# Side-chain swaps in a minibinder against a type 11 methyltransferase

The target is a type 11 methyltransferase from Gammaproteobacteria: MTDGEGITYRCEDLQNLTLAANSCELVYSSLALHYLPDIAPLLATVYRALTPGGVLVFSAEHPIYTAPLQQGWRLDENGQKSWPVSHYQQEGERISNWFADGVKKQHRKLGSWINALVAAGLVIEHVDEWGPTAEQIAANPALDEEKERPMIFLLRARKPA

The starting minibinder has 92 residues: MRRPLFESPADLREAMDVVLAVMREFGADSLAEYVAMRPPESVIVLSGDSDDVTVFYQPLVDDPDSPEGRRQRRMLRAEVRGLARLFRRRRQ

A model of the two together, with the target as the first chain:
């Protein structure tokens, strides 16, 4: 389905996505890759689809955020929040029950993210372990807890020319 | 000649600003809640010689016409429209 802004939407199984080779300058993925049981097939598909010098940019849940089996803030004796980073070395499935029971996501260690991109032939150029600015927190206090640990990282990687 | 896309660290933060704007529009009480509310998977593809955008997505719910499915589509469209405007501005 294509809307009036030149945007076409296709519902697909992203684990099995195919794209035409050398067809695009940019692939952007927003907060999605941490749901895939294996990112290597998608990264290979992206590498083939990018023109030489093309770029992959994505955001995903950060390994610090995905690591604990039981997610939640701990309050210290002064009422300050900390994020327990337990079970970090145990890669694999995590279960989220926020709005839909049994939503599966994947915890990957930092090295596993980096090595998957390297194995796909993509050159990592920048990583932003995202946190809000003081101005953003002032405008939206719901973001205040995000200053303590990164929930999200963004990464730019390039197909060599 | 077009400028390369996403050539600076500021570009990554601008993409996150789009997410924050949509979070505010849909009224989440935390970033974690927002991320849990939204569609879980999207891939945005730009062609090498046009501003056309193709979005590949996978919904959280089995019925896209349910109230939850409709909400997910609205959130996806809001994010994608914001990102597409950002990408098109960068190409000028």
């Amino acid at each position: 389905m294509t809307d009036g802004e030149g945007i076409t939407y296709r519902c697909e199984d992203l684990q099995n996505l195919t794209l035409a080779a050398n067809s695009c300058e940019l692939v952007y993925s927003s907060l999605a890759l941490h749901y895939l049981p294996d990112i290597a097939p998608l990264l290979a598909t992206v590498y083939r689809a990018l023109t030489p010098g093309g770029v992959l940019v994505f955001s995903a849940e950060h390994p610090i955020y995905t690591a604990p089996l039981q997610q939640g803030w701990r309050l210290d004796e002064n009422g300050q929040k900390s994020w327990p980073v337990s079970h970090y070395q145990q890669e694999g499935e995590r279960i989220s029950n926020w709005f839909a029971d049994g939503v599966k996501k994947q915890h990957r260690k930092l090295g596993s993210w980096i090595n998957a991109l390297v194995a796909a032939g993509l050159v990592i150029e920048h990583v932003d372990e995202w946190g809000p600015t003081a101005e953003q927190i002032a405008a939206n206090p719901a973001l205040d807890e995000e200053k303590e640990r990164p929930m999200i990282f963004l990464l730019r990687a390039r197909k060599p020319a | 000649m077009r400028r390369p896309l996403f050539e600076s660290p500021a570009d990554l933060r601008e993409a996150m600003d789009v997410v924050l704007a949509v979070m505010r529009e849909f009224g989440a009480d935390s970033l974690a809640e927002y991320v849990a509310m939204r569609p879980p998977e999207s891939v945005i593809v730009l062609s090498g010689d046009s501003d056309d955008v193709t979005v590949f997505y996978q919904p959280l719910v089995d019925d896209p016409d349910s109230p939850e499915g409709r909400r997910q589509r609205r959130m996806l469209r809001a994010e994608v429209r914001g990102l597409a405007r950002l990408f098109r501005r960068r190409r000028q």

The binder's two strands pair with target strands around Y9 and Y28, while its third helix lies across both residues. Its first helix covers target W130, I152 and L154, and its second reaches W98 and M151.

All structures and binding outcomes here are computed predictions, not measurements. Each candidate is built on and compared with the template, the best design so far.

## L60W/L76F/R81H

Is L60W/L76F/R81H enhancing, neutral or detrimental for predicted affinity? Neutral. Binder loop residue 60 loses target V103, while F76, in the third helix, keeps the contact with target Y9. Nearby, H81 trades salt bridges to target D3 and E5 for a hydrogen bond to D3, suggesting those charge pairs are dispensable.

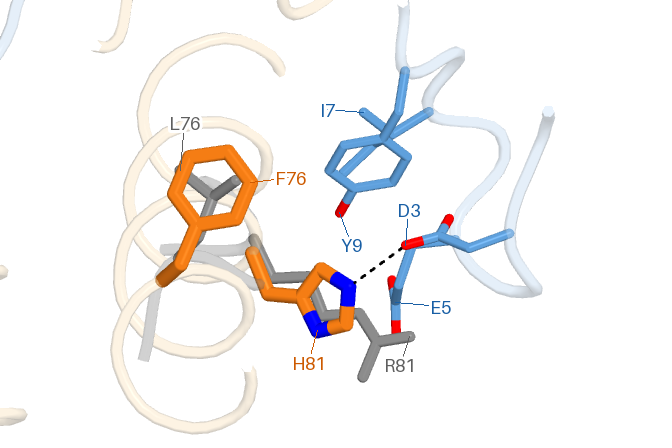
R81H and L76F near target D3, E5, I7 and Y9, with old side chains gray, new ones orange and target residues blue. In every panel, a dashed line is a polar contact in that particular model; the text counts only contacts that most of the models share.

## D52E/L76F/A84I

Is D52E/L76F/A84I a good or bad idea? Neither; predicted binding holds steady. Binder loop residue 52 still only grazes target G6, and F76 again meets target Y9. The larger I84 reaches target I7, but binder V53 and V80 lose it, so contact seems merely redistributed.

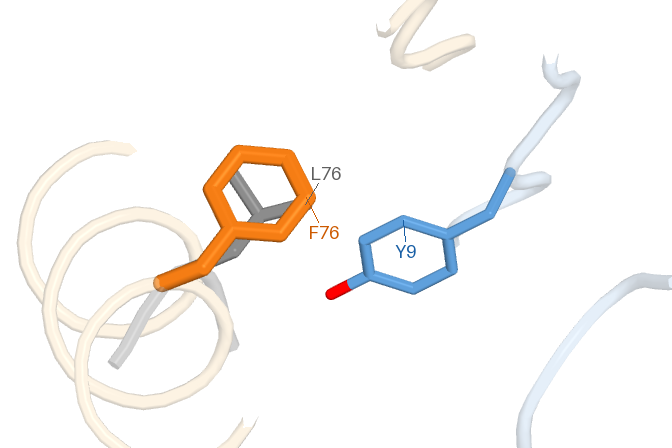
L76F beside target Y9.

## F56Y

Which way does F56Y move predicted binding? Nowhere. On the binder's second strand, either ring rests against target R10, E12, L17 and L19. The added hydroxyl finds no hydrogen-bond partner on the target.

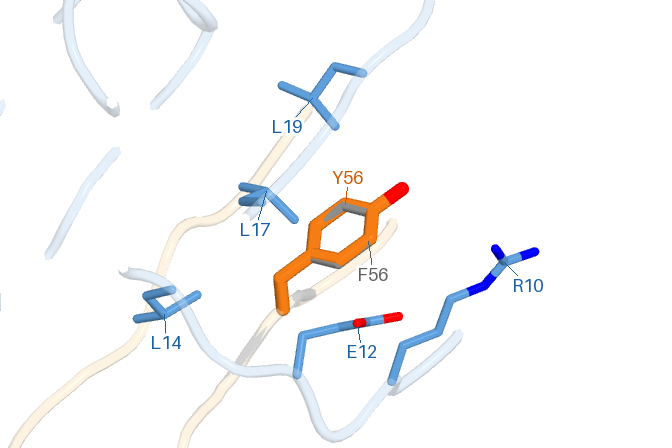
F56Y among target R10, E12, L14, L17 and L19.

## E41G/F56Y/Q58R

Does E41G/F56Y/Q58R enhance, preserve or weaken predicted affinity? It preserves it. Glycine in the binder's first strand gives up glutamate's packing against target L14, A32 and Y35, while Y56 keeps the old ring's partners. Loop residue R58 loses a hydrogen bond to target L14 but lies against L14 and Y35, perhaps compensating.

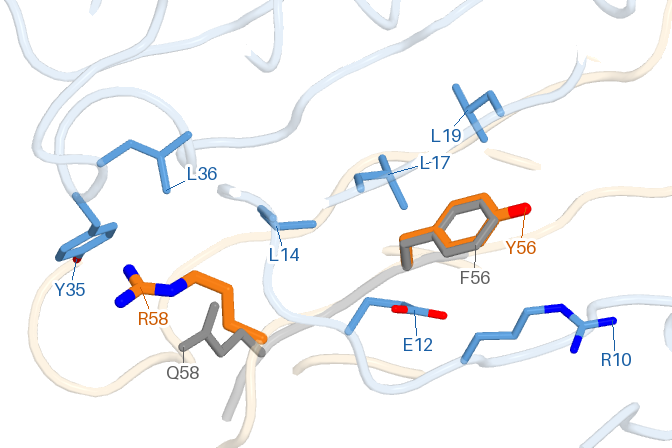
F56Y and Q58R near target R10, E12, L14, L17, L19 and Y35.

## E41Y

Is E41Y a good or bad idea? A good one: predicted affinity rises, and this becomes the template. The glutamate sat against target L14, A32 and Y35, largely nonpolar company for a charge. Tyrosine instead rests against target S30 and pairs with its backbone, while binder P40 picks up target A32. Since removing the charge brought no gain in the glycine candidate, better seating of the strand is a plausible explanation.

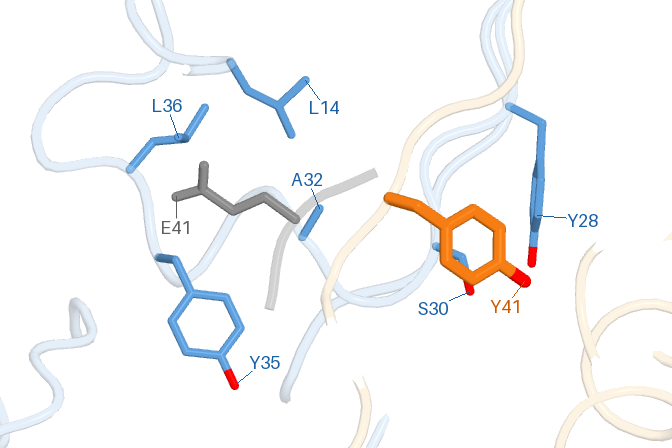
E41Y near target L14, Y28, S30, A32 and Y35.

## P9D/M16F/I44L

Which direction does predicted binding take with P9D/M16F/I44L? Upward, and all three swaps join the template. In the binder's first helix, D9 keeps proline's contact with target H126, adding a hydrogen bond to it and a salt bridge to R156. F16 meets the same target W130, I152 and L154 as methionine, possibly filling that hydrophobic patch better. Strand residue L44 keeps target L19 but loses C24 and V27. No swap is tested alone, so none can take the credit.

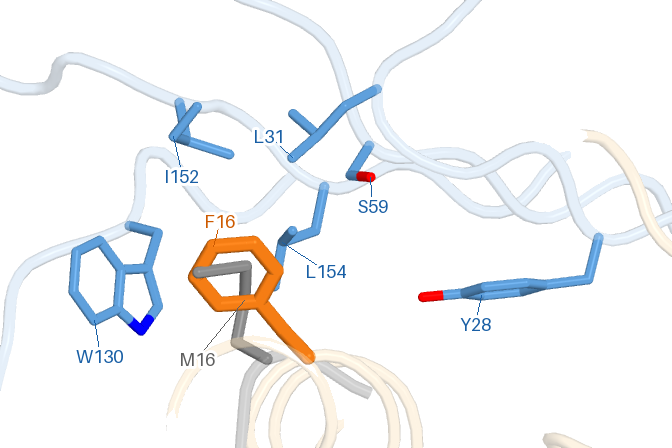
M16F beside target W130, I152 and L154.

## F6V

How would you class F6V for predicted affinity: enhancing, neutral or detrimental? Detrimental. From the binder's opening loop, phenylalanine covers target L26, Y28 and V57. Valine keeps V57 but loses the other two, and its backbone hydrogen bond shifts from target R156 to R158. It is probably too short to span this patch.

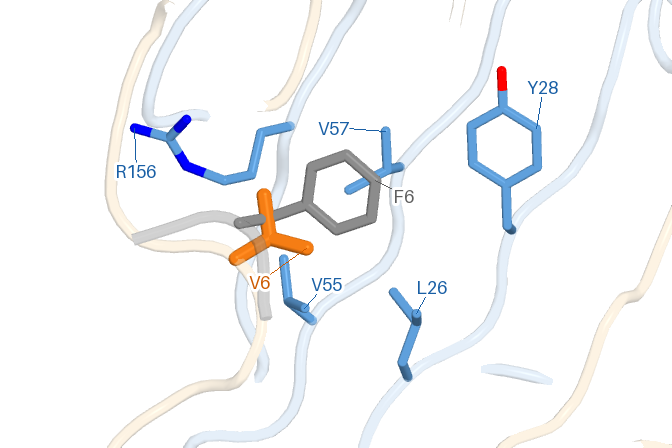
F6V near target L26, Y28, V55, V57 and R156.

## V35A/A36Y/L46E

Good idea or bad: V35A/A36Y/L46E? Neither, as predicted binding is about unchanged. In the binder's second helix, Y36 keeps target W98 and adds hydrogen bonds to E61, S96 and K105. However, A35 loosens its hold on target L31 and M151, and strand residue E46 slips from target S23. Gains and losses may cancel.

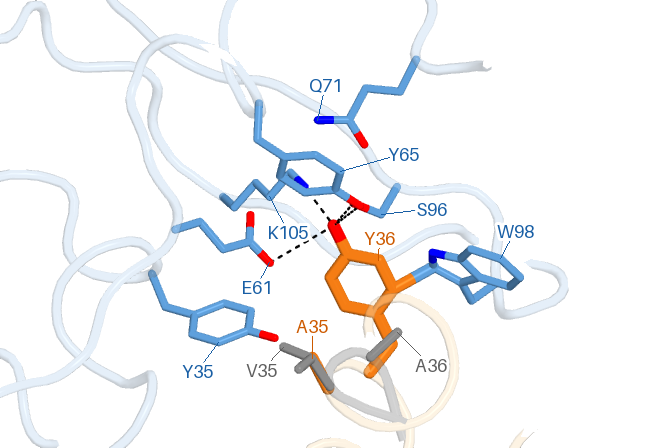
A36Y and V35A near target Y35, E61, S96, W98 and K105.

## Y57F

Where does predicted binding go with Y57F? It stays flat. This residue in the binder's second strand still lies along target Y9, R10 and C11 and pairs with the backbone of R10 and E12. None of that requires the hydroxyl.

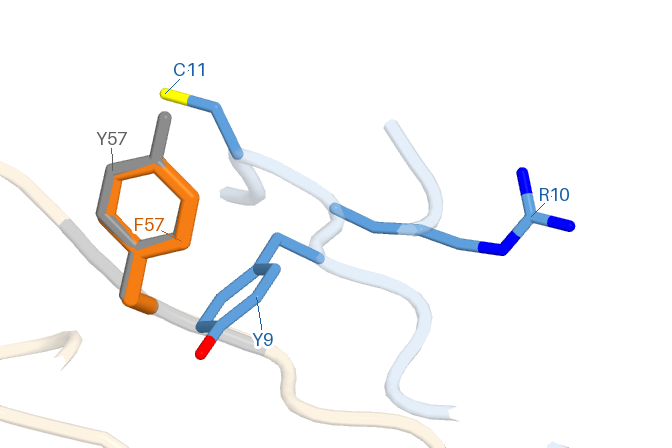
Y57F alongside target Y9, R10 and C11.

## R77E

Is the predicted effect of R77E enhancing, neutral or detrimental? Neutral. Arginine in the binder's third helix only skims target M1 and Y9, whereas glutamate settles against M1. Binder R81 and R85 lose salt bridges to target D3 and E5, respectively. This edge appears to tolerate either charge.

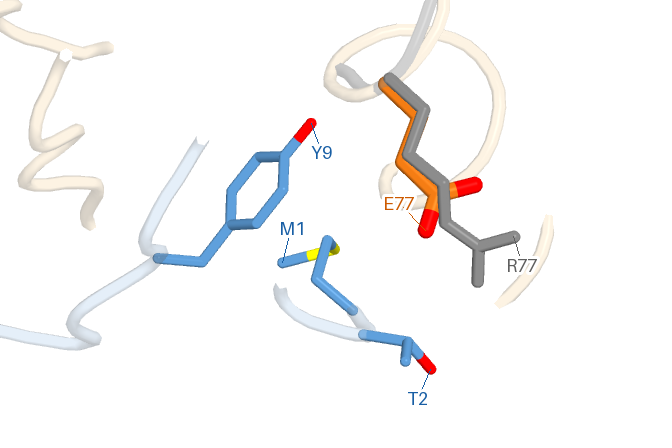
R77E near target M1, T2 and Y9.

## F6S/R38M/R77Q

Would F6S/R38M/R77Q be a good or bad idea? A bad one; predicted binding drops. Binder S6 touches target V55 but abandons L26, Y28 and V57. Loop residue M38 loses arginine's hydrogen bonds to target S30 and its contact with L31, while Q77 gains target Y9. The F6V result makes serine a suspect, though this candidate cannot isolate it.

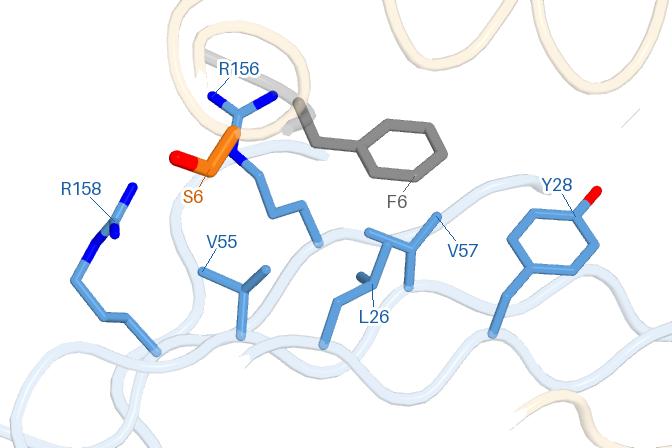
F6S near target L26, Y28, V55, V57, R156 and R158.

## S30N

In which direction does S30N push predicted binding? Neither up nor down. This binder loop residue only brushes target A142 and E145 in either form, and loses a faint contact with W98. Exchanging small polar side chains at the rim seems to matter little.

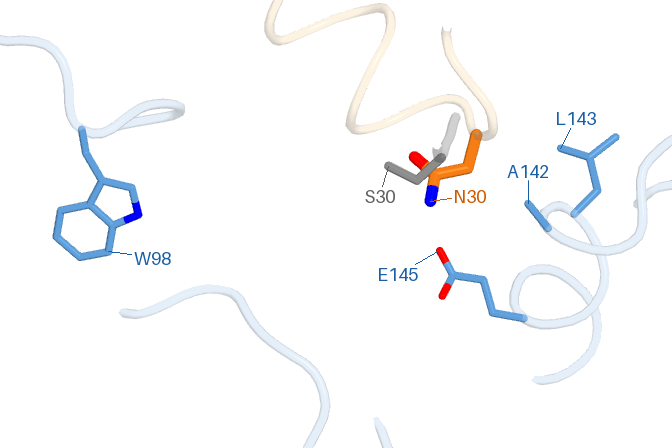
Binder S30N near target W98, A142, L143 and E145.

## E7D/R13Y/F87Y

Does E7D/R13Y/F87Y enhance, preserve or weaken predicted affinity? It weakens it. Binder loop residue 7 stays marginal. In the first helix, Y13 hydrogen-bonds to target H126 and D128, but forfeits arginine's salt bridge to D128, backbone bond to G131 and contact with W130. In the third helix, Y87 loses target L26 and Y28, perhaps because a hydroxyl suits that nonpolar patch poorly. Either loss could be responsible.

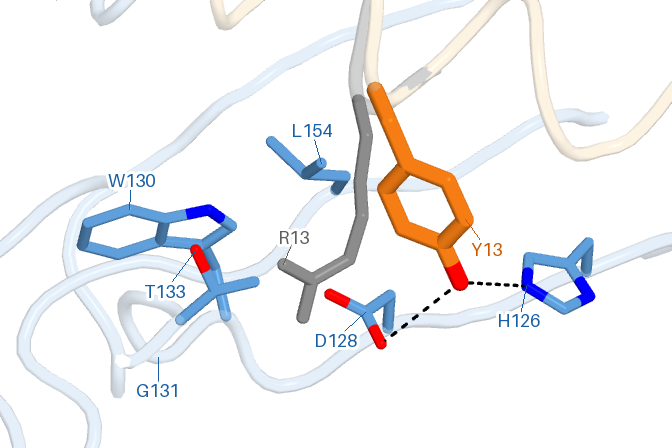
R13Y near target H126, D128, W130, G131 and L154.

## R81A

Is R81A a good or bad idea? Neither, really: predicted binding holds. Alanine in the binder's third helix drops the salt bridges to target D3 and E5 and only grazes I7. Binder R85 and R88 also let go of E5. These pairs may contribute little because water competes for them.

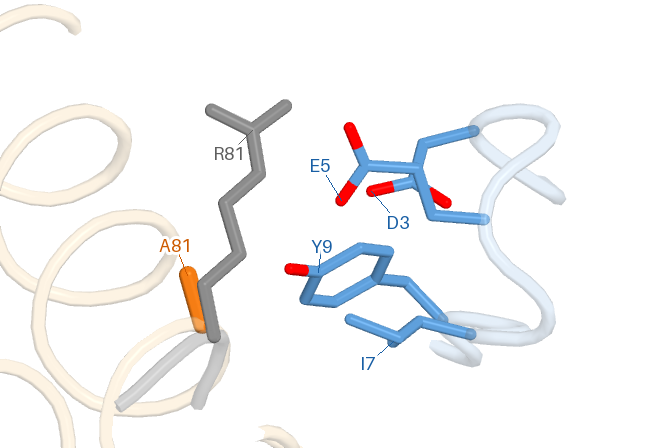
R81A near target D3, E5, I7 and Y9.

## F6M

Which way does predicted binding move with F6M? It stays level. Methionine retains the binder loop's contacts with target L26, Y28 and V57 and its backbone bond to R156. Set beside valine, this suggests that hydrophobic reach matters more than a ring.

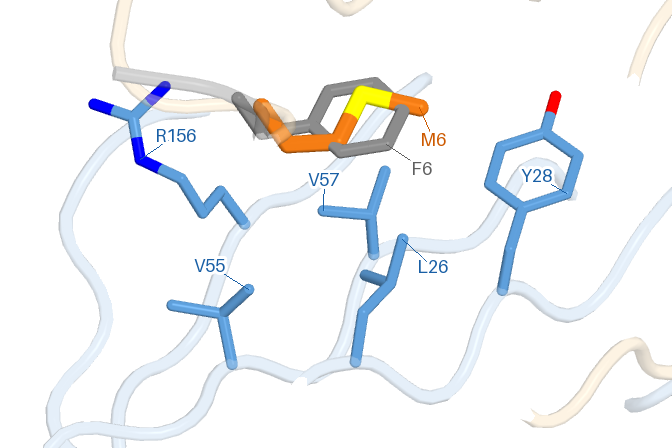
F6M near target L26, Y28, V55, V57 and R156.

## R38T

Would you call R38T enhancing, neutral or detrimental for predicted affinity? Neutral. The shorter threonine in this binder loop loses the hydrogen bonds to target S30 and the contact with L31. These appear expendable, which makes R38M a less likely cause of the earlier drop.

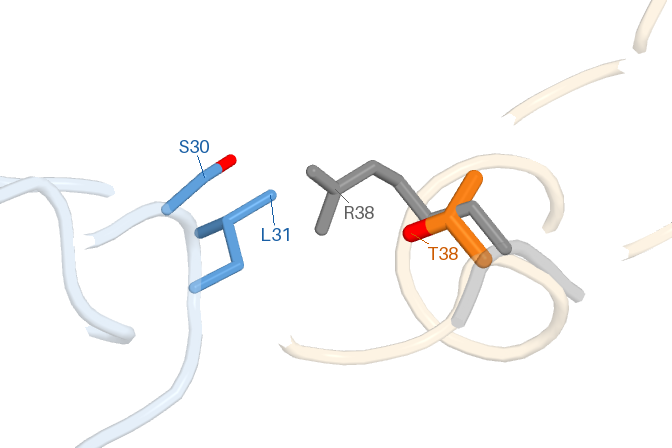
R38T near target S30 and L31.

## L46W/V80I/L83R

Good or bad idea: L46W/V80I/L83R? Bad; predicted affinity falls. Binder residue 46 leaves target S23 to pair with the backbone of E25 and L26, while binder Y41 loses its pairing with target S30, suggesting the strand slides. In the third helix, I80 keeps target I7 and Y9. R83 stays against target Y28 and adds hydrogen bonds to Y28 and S30, but puts a charge where leucine sat. Either the shift or the charge could be costly.

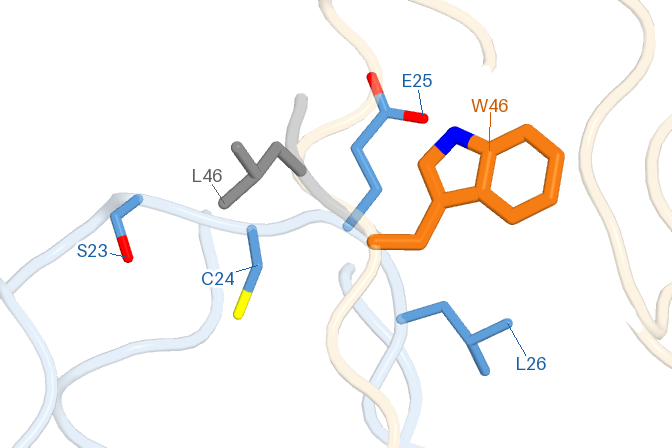
L46W beside target S23, C24, E25 and L26.

## The resulting design

The best design overall carries P9D/M16F/E41Y/I44L. It is predicted to bind far better than the start, with a confidently modelled interface.

Its sequence is: MRRPLFESDADLREAFDVVLAVMREFGADSLAEYVAMRPPYSVLVLSGDSDDVTVFYQPLVDDPDSPEGRRQRRMLRAEVRGLARLFRRRRQ

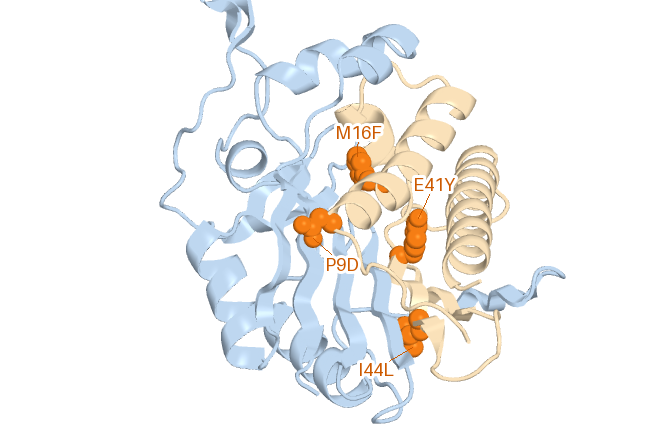
The whole final complex, with the target pale blue, the binder pale orange and side chains that differ from the start as orange spheres.

## What this target wants

The predictions favor backbone pairing supported by hydrophobic cover. Binder positions 41 to 47 run along target S23 to S30, with tyrosine favored over glutamate at 41. Positions 53 to 57 follow target G6 to E12, and either phenylalanine or tyrosine serves at 56 and 57.

Binder position 6 needs a large nonpolar side chain, phenylalanine or methionine, over target L26, Y28 and V57, with L83 and F87 also covering Y28. The favored first helix places F16 against target W130, I152 and L154, D9 beside R156 and R13 beside D128, although the evidence for these comes from combined swaps.

Binder positions 30, 38, 77 and 81 look permissive. The predictions argue against small residues at 6 and, less certainly, against replacing R13, adding polarity at 83 or 87, or placing tryptophan at 46. Extra hydrogen bonds alone are no guarantee of better predicted binding.